A binder for this site on a bacterial globin domain-containing protein faces a mixed chemical problem. The surface is mostly helical, with nonpolar side chains lying among acidic and basic ones, and covering the greasy parts risks stripping water from the charges beside them.

The target sequence: MRPEQIELVRKTFAKIQPVSYKAAEMFYRHLFETDPSLRQLFKRDIKKQGRMLMQMIDFAVKGLDDPEIILPAIQALGKRHVGYGVKEEHYETVGNALLWTLEQGLGDAFTLEVKEAWSEAYKLLAGVMIEAASGSKCT

The starting binder, a nanobody: EVQLVESGGGLVQPGRSLTLSCAASGFTSGIVMAGWYRQAPGKQRELVAAIHADFTVYADSVKGRFTISRDNAKNSIYLQMNSLRPEDTALYYCAANIYGRKRHYWGQGTQVTVSS

Backbone model:
Amino acid sequence: MRPEQIELVRKTFAKIQPVSYKAAEMFYRHLFETDPSLRQLFKRDIKKQGRMLMQMIDFAVKGLDDPEIILPAIQALGKRHVGYGVKEEHYETVGNALLWTLEQGLGDAFTLEVKEAWSEAYKLLAGVMIEAASGSKCT
Amino acid sequence: EVQLVESGGGLVQPGRSLTLSCAASGFTSGIVMAGWYRQAPGKQRELVAAIHADFTVYADSVKGRFTISRDNAKNSIYLQMNSLRPEDTALYYCAANIYGRKRHYWGQGTQVTVSS
């Protein structure tokens, strides 16, 4: 990711954080409307899952430019999700729901440049998680 | 200058418990995110646990046995290690990111040795 993209992600996420509970609620509602079968992957109540999701995103966003700290944690998350039954295809569905949620929450601030920056960030993080999940399975 | 100082390491028998502490100082703002990492002889440093607000993540090898926590008033990060095993023997490092700072900071490490 380019440094300007990292800054866009951080700035726009800061605008979402005051309404993070509402954003998380919209995300899960949209996600489950898109693919109802994903409900089986979420064992906790939606309010708690929403807080954890927003904190995880904040963790990832704040660490985008420090791979020594963030990369091992993202790899561990990818391995943990295998134990939950998460498959590679689920990451695309989650990514689309995330982008939709950001569009709703940011409105006119969700420019093409902001969308591209978030798409790049998500692809990077999801790619690390998917690769870590594959490596833990084979060796 | 920002300083992270680990403590609580030592020699213990398998099955026992230890609590590691990391005291952070040299700032007035606060800790954003923090984690515990470990390095055994001849191995690369690996994640043990990370925390940001209520969000936590653990290495598979310690899940269910170790718990990370933090005390924002004391600027301290803790690692409760239960049911210790010989393979937990390592130098344990604290790392943290501080509000208003560009980088993560590391402590010098505290040795944990689990042996009969």

All structures and binding effects here are predicted by computation, and none is measured at the bench. Numbering runs sequentially along each chain, without an antibody scheme.

The first mutant is T56D/H104E, putting acids into CDR2 and CDR3. The starting nanobody cannot be placed reliably on the target, so we cannot say what its Thr56 and His104 touch. Computed binding goes down. The mutant's placement is also uncertain, leaving no structural explanation.

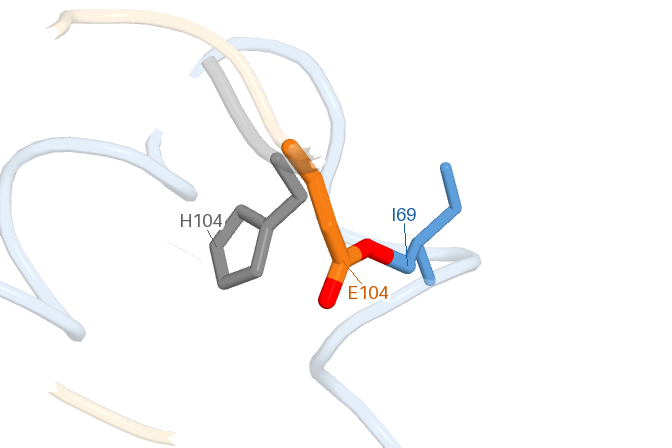
H104E near target Ile69, with the old binder laid onto the new pose; in close-ups the old side chain is gray, the new one orange and target residues blue. Only one of the repeated predictions is pictured each time, with dashes for its possible hydrogen bonds; only those that persist from model to model count as bonds in the text.

H52Y/D54E enlarges two CDR2 residues of the starting design, His52 and Asp54, whose partners are likewise unknown. Predicted binding is reduced. No dependable arrangement emerges, and the two changes cannot be judged separately.

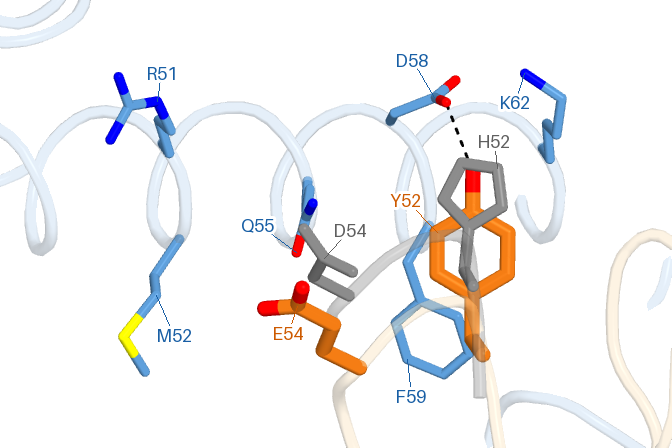
H52Y/D54E with target Arg51, Met52, Gln55, Asp58, Phe59 and Lys62.

F55Y adds a hydroxyl to Phe55 in CDR2, whose surroundings are undefined. The predicted effect is negative. Burying an unpaired hydroxyl can be costly, but without a trustworthy complex that is only a guess.

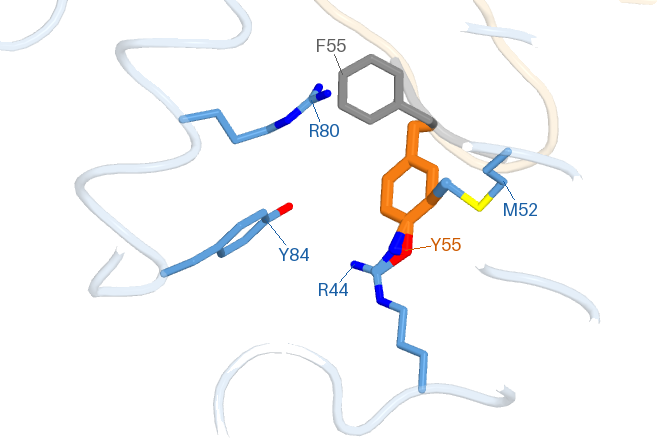
F55Y with target Arg44, Met52, Arg80 and Tyr84, the old binder laid onto the new pose.

F55L/R103F trades the same ring for leucine and makes CDR3 Arg103, also without known partners, aromatic. Computed binding falls. The model again settles on no reliable orientation that could tell us why.

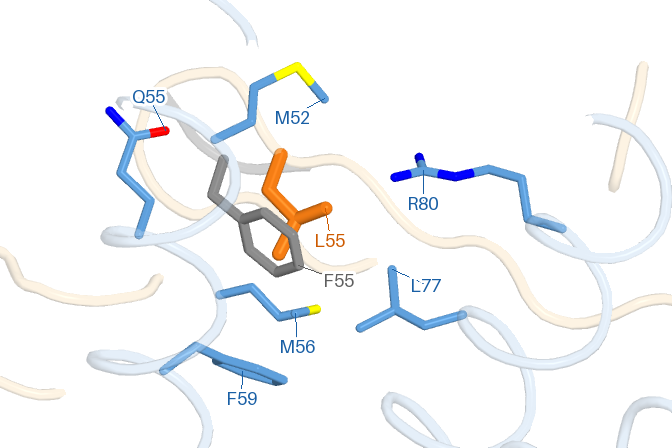
F55L among target Met52, Gln55, Met56, Phe59, Leu77 and Arg80.

A95D puts a carboxylate at the base of CDR3, where no contacts can be assigned to Ala95. This reduces predicted binding, and the docking stays unresolved. Such a position often faces into the nanobody's own structure, so a charge might disturb the loop's footing.

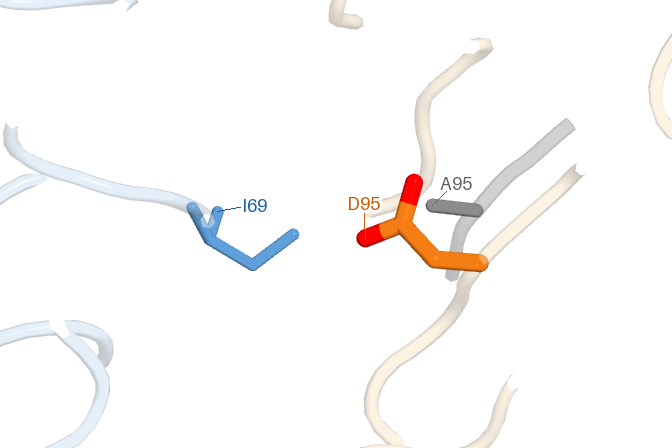
A95D with target Ile69.

F55L/T56S trims two CDR2 neighbours, Phe55 and Thr56, both still unplaced against the target. Relative to the start, the predicted effect is negative. There are no credible contacts to interpret, and the starting sequence remains the best design so far.

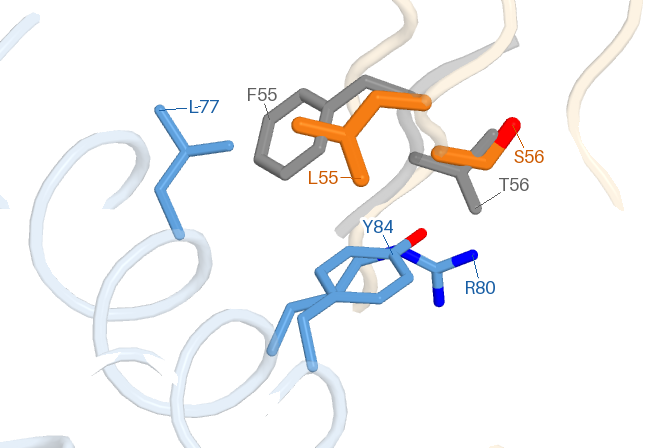
F55L/T56S with target Leu77, Arg80 and Tyr84, the old binder laid onto the new pose.

V32L/D54E adds one carbon each to CDR1 Val32 and CDR2 Asp54, neither of which has a defined partner. Computed binding goes up, and both changes are carried forward. The complex is now well defined. The binder's Leu32 rests against target Lys62, while Glu54 forms a salt bridge with target Arg51, lies against Met52 and makes a backbone hydrogen bond to Gln55. Extra reach plausibly helps at both positions, but the credit cannot be divided, and D54E did not suffice when paired with H52Y.

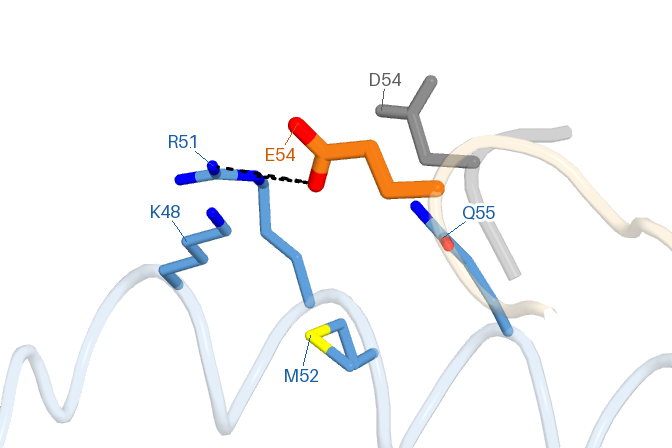
D54E with target Lys48, Arg51, Met52 and Gln55.

A53K replaces a CDR2 alanine that sits against target Gln55. Predicted binding is greatly improved, and this becomes the best design so far. Lys53 keeps that contact and adds a salt bridge to target Asp58. Target Gln55 also gains a hydrogen bond from binder Glu54 and packing from Phe55, while losing touch with His52. Lysine probably suits the spot because its hydrocarbon stem preserves the packing while its amine reaches the acid.

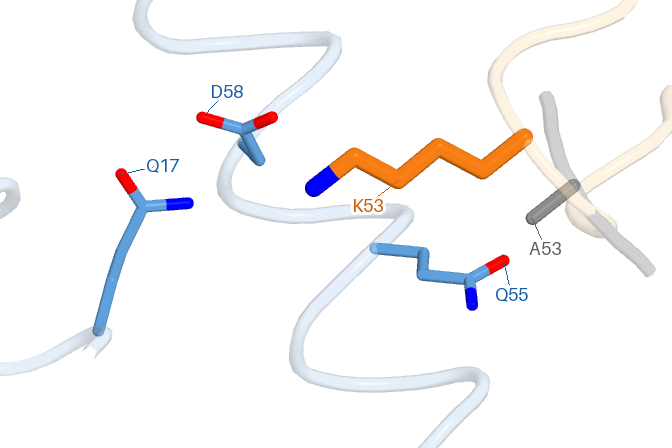
A53K with target Gln17, Gln55 and Asp58.

H104F alters a CDR3 histidine that hydrogen-bonds to target Asp66 and Glu68 and nestles against both and Ile69. Predicted binding is essentially unchanged, so histidine stays. The phenyl ring contacts target Phe59, Lys62 and Ile69. Packing shifts elsewhere, with gains for binder Met33 and Ala50, and Lys53 loses its salt bridge. New nonpolar contact seems roughly to offset the lost polar bonds.

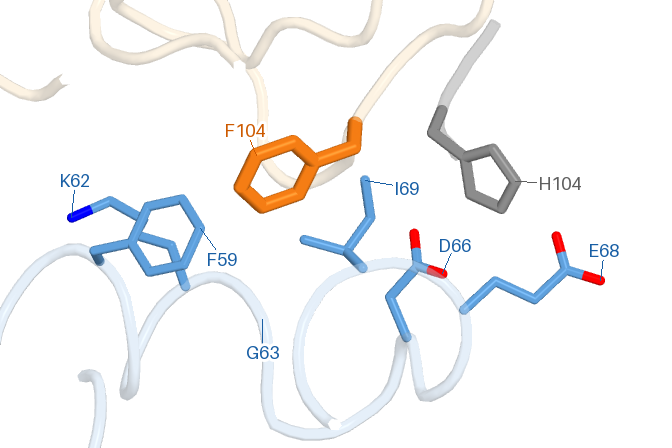
H104F with target Phe59, Lys62, Gly63, Asp66, Glu68 and Ile69.

N97H/K102M changes two CDR3 residues: Asn97 hydrogen-bonds to Asp66 in a target loop, and Lys102 has no lasting contact with the target. Computed binding goes down sharply. Yet His97 keeps the hydrogen bond and adds packing against target Asp66 and Ile69, while Met102 remains unengaged. The contacts do not explain the loss.

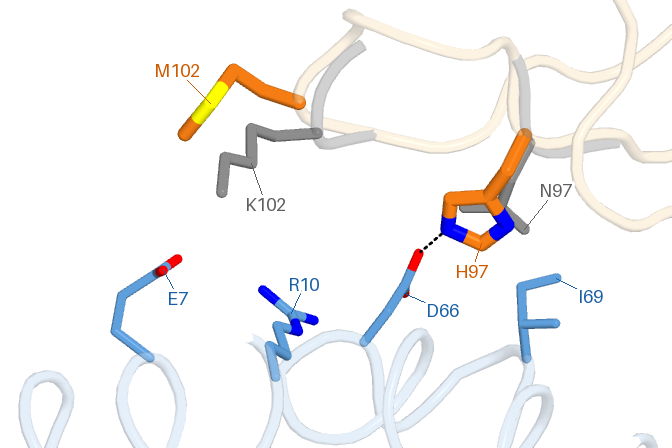
N97H/K102M with target Glu7, Arg10, Asp66 and Ile69.

E54D/N97M shortens the glutamate paired with target Arg51 and removes the amide bonded to target Asp66. The predicted effect is negative. Asp54 retains the contact with target Met52 and the backbone bond to Gln55, but loses the salt bridge and the other Gln55 hydrogen bond. Met97 only grazes target Lys62 and Asp66. Either loss of polar pairing could be responsible.

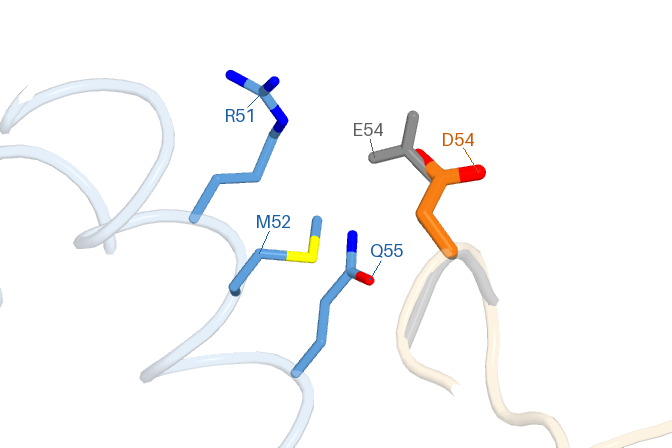
E54D with target Arg51, Met52 and Gln55.

Y58M/N97K replaces CDR2 Tyr58, which just brushes target Ala76, along with Asn97, the hydrogen-bond partner of target Asp66. Predicted binding is improved, and both changes are kept. Met58 is as peripheral as the tyrosine was, whereas Lys97 lies against target Asp66 and forms a salt bridge with it. The binder's Tyr37 and Trp106 lose contact with target Ile69. The new charge pair is the likelier source of the gain, though no mutant isolates it.

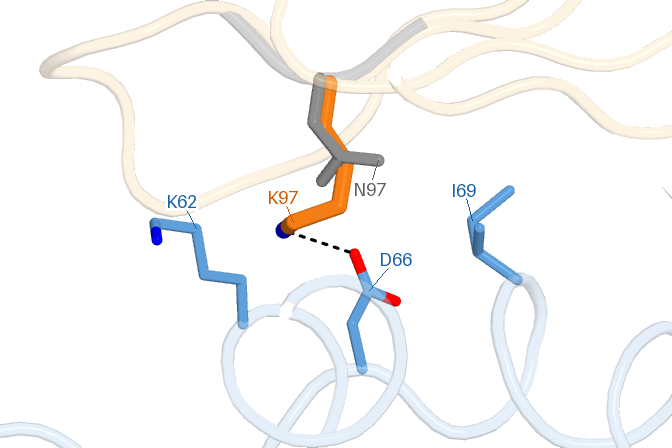
N97K with target Lys62, Asp66 and Ile69.

In F55E/R103K, the outgoing Phe55 is surrounded by target Gln55, Met56, Phe59 and Leu77, with a backbone hydrogen bond to that glutamine, while Arg103 scarcely reaches target Asp66. Computed binding drops steeply, and the nanobody no longer has a reliable placement. A carboxylate in that largely hydrophobic patch is the natural suspect, although the milder change at 103 may contribute.

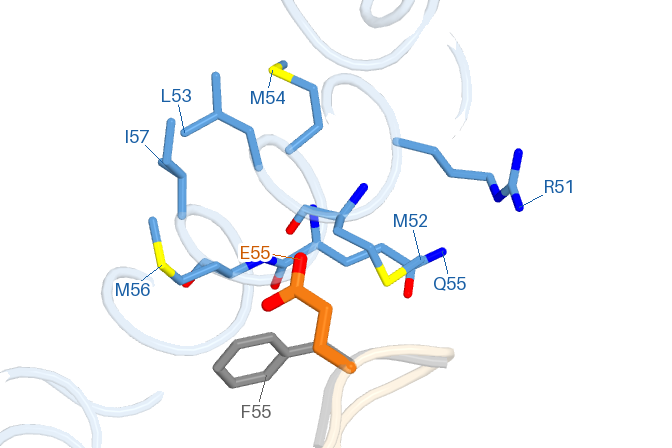
F55E with target residues Arg51 through Ile57, the mutant laid onto the earlier design's pose.

H52Y/H104T replaces two histidines. His52 hydrogen-bonds to target Asp58 and presses against it and Phe59, and His104 engages target Asp66, Glu68 and Ile69. The predicted effect is strongly negative. Tyr52 keeps the histidine's contacts and adds target Gln55, but binder Lys53 loses its salt bridge. Thr104 holds target Asp66 and Ile69 but gives up Glu68, and binder Tyr37 gains a hydrogen bond to the Ile69 backbone. Since H104F lost the same salt bridge at no net cost, crowding at 52 or losing the ring at 104 may matter as well.

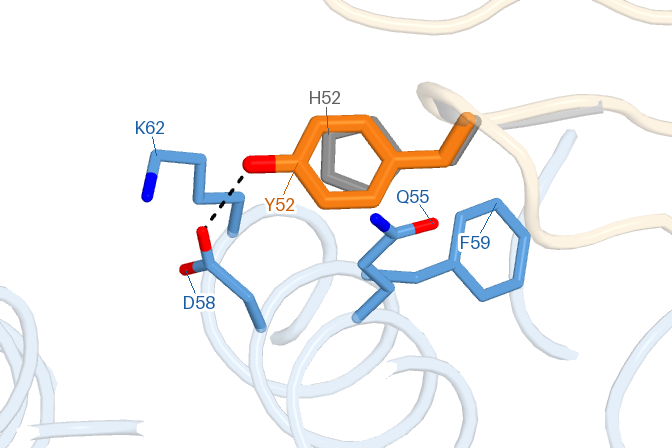
H52Y with target Gln55, Asp58, Phe59 and Lys62.

H52W/E54Y puts large aromatics in place of His52, beside target Asp58 and Phe59, and Glu54, which engages target Arg51, Met52 and Gln55. Predicted binding is greatly reduced, and the complex becomes too uncertain to read. Added bulk and a lost charge pair may together keep CDR2 from seating.

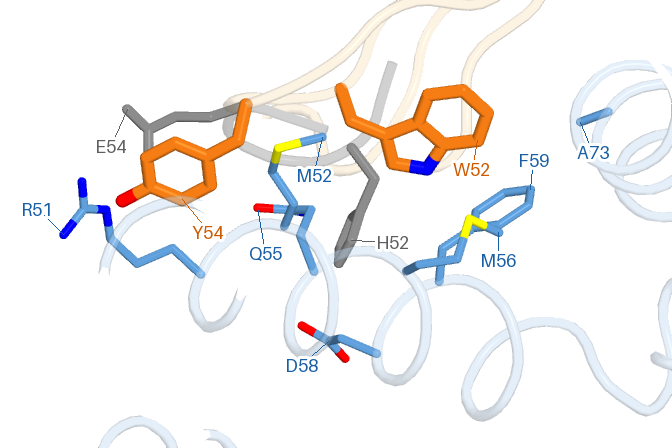
H52W/E54Y with target Arg51, Met52, Gln55, Met56, Asp58, Phe59 and Ala73.

L32S swaps the CDR1 leucine lying against target Lys62 for a small polar residue. Computed binding goes down. Ser32 hardly reaches the lysine, and new contacts from binder Tyr37, Ala50 and Trp106 do not make up the difference. This single change suggests that nonpolar packing along the lysine's stem is useful.

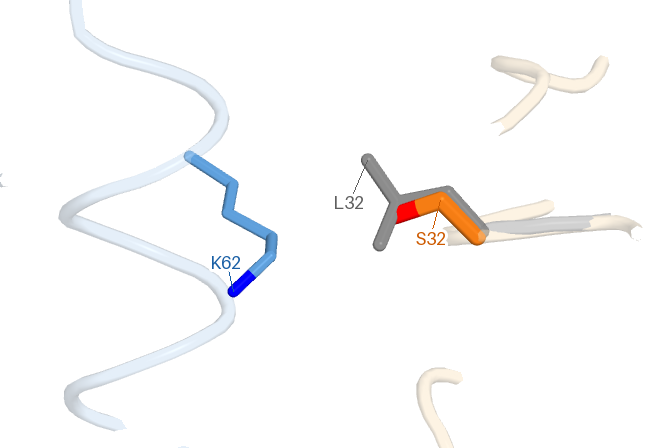
L32S with target Lys62.

The best design overall is V32L/A53K/D54E/Y58M/N97K, with a confidently modelled interface and predicted binding far above that of the start.

Its sequence: EVQLVESGGGLVQPGRSLTLSCAASGFTSGILMAGWYRQAPGKQRELVAAIHKEFTVMADSVKGRFTISRDNAKNSIYLQMNSLRPEDTALYYCAAKIYGRKRHYWGQGTQVTVSS

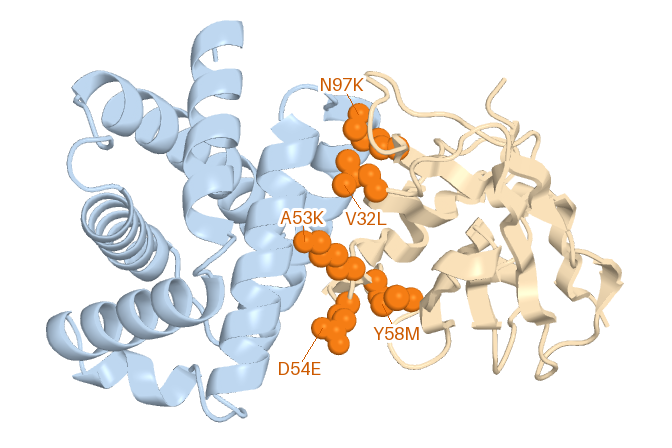
The whole final complex, target pale blue and binder pale orange, with side chains that differ from the start as orange spheres.

The predictions favor a binder whose CDR2 matches the target's helical face charge for charge while covering its nonpolar patch. That means a long acid at binder position 54 for target Arg51, a lysine at 53 for target Asp58, and phenylalanine at 55 against target Met56, Phe59 and Leu77. Lys53 has the clearest support, as the only gain from a single change. A compact histidine suits 52, since every mutant with a larger ring there fares worse, though always alongside another change.

Outside CDR2, the models favor leucine at 32 against target Lys62 and probably lysine at 97 for target Asp66. At 104, histidine and phenylalanine serve about equally. Several untested binder residues complete the interface: Met33 on target Phe59 and Lys62, Arg45 and Trp106 on target Glu68, and Leu47 and Val57 around target Ala73. Binder position 58 appears marginal.

The predictions argue against polar groups at 55, a small polar residue at 32, an acid at 95, and combinations that shorten or remove the acid at 54. Extra contact alone is no guarantee: computed binding is best where side chains are long enough to reach their charged partners and the nonpolar packing between them stays intact.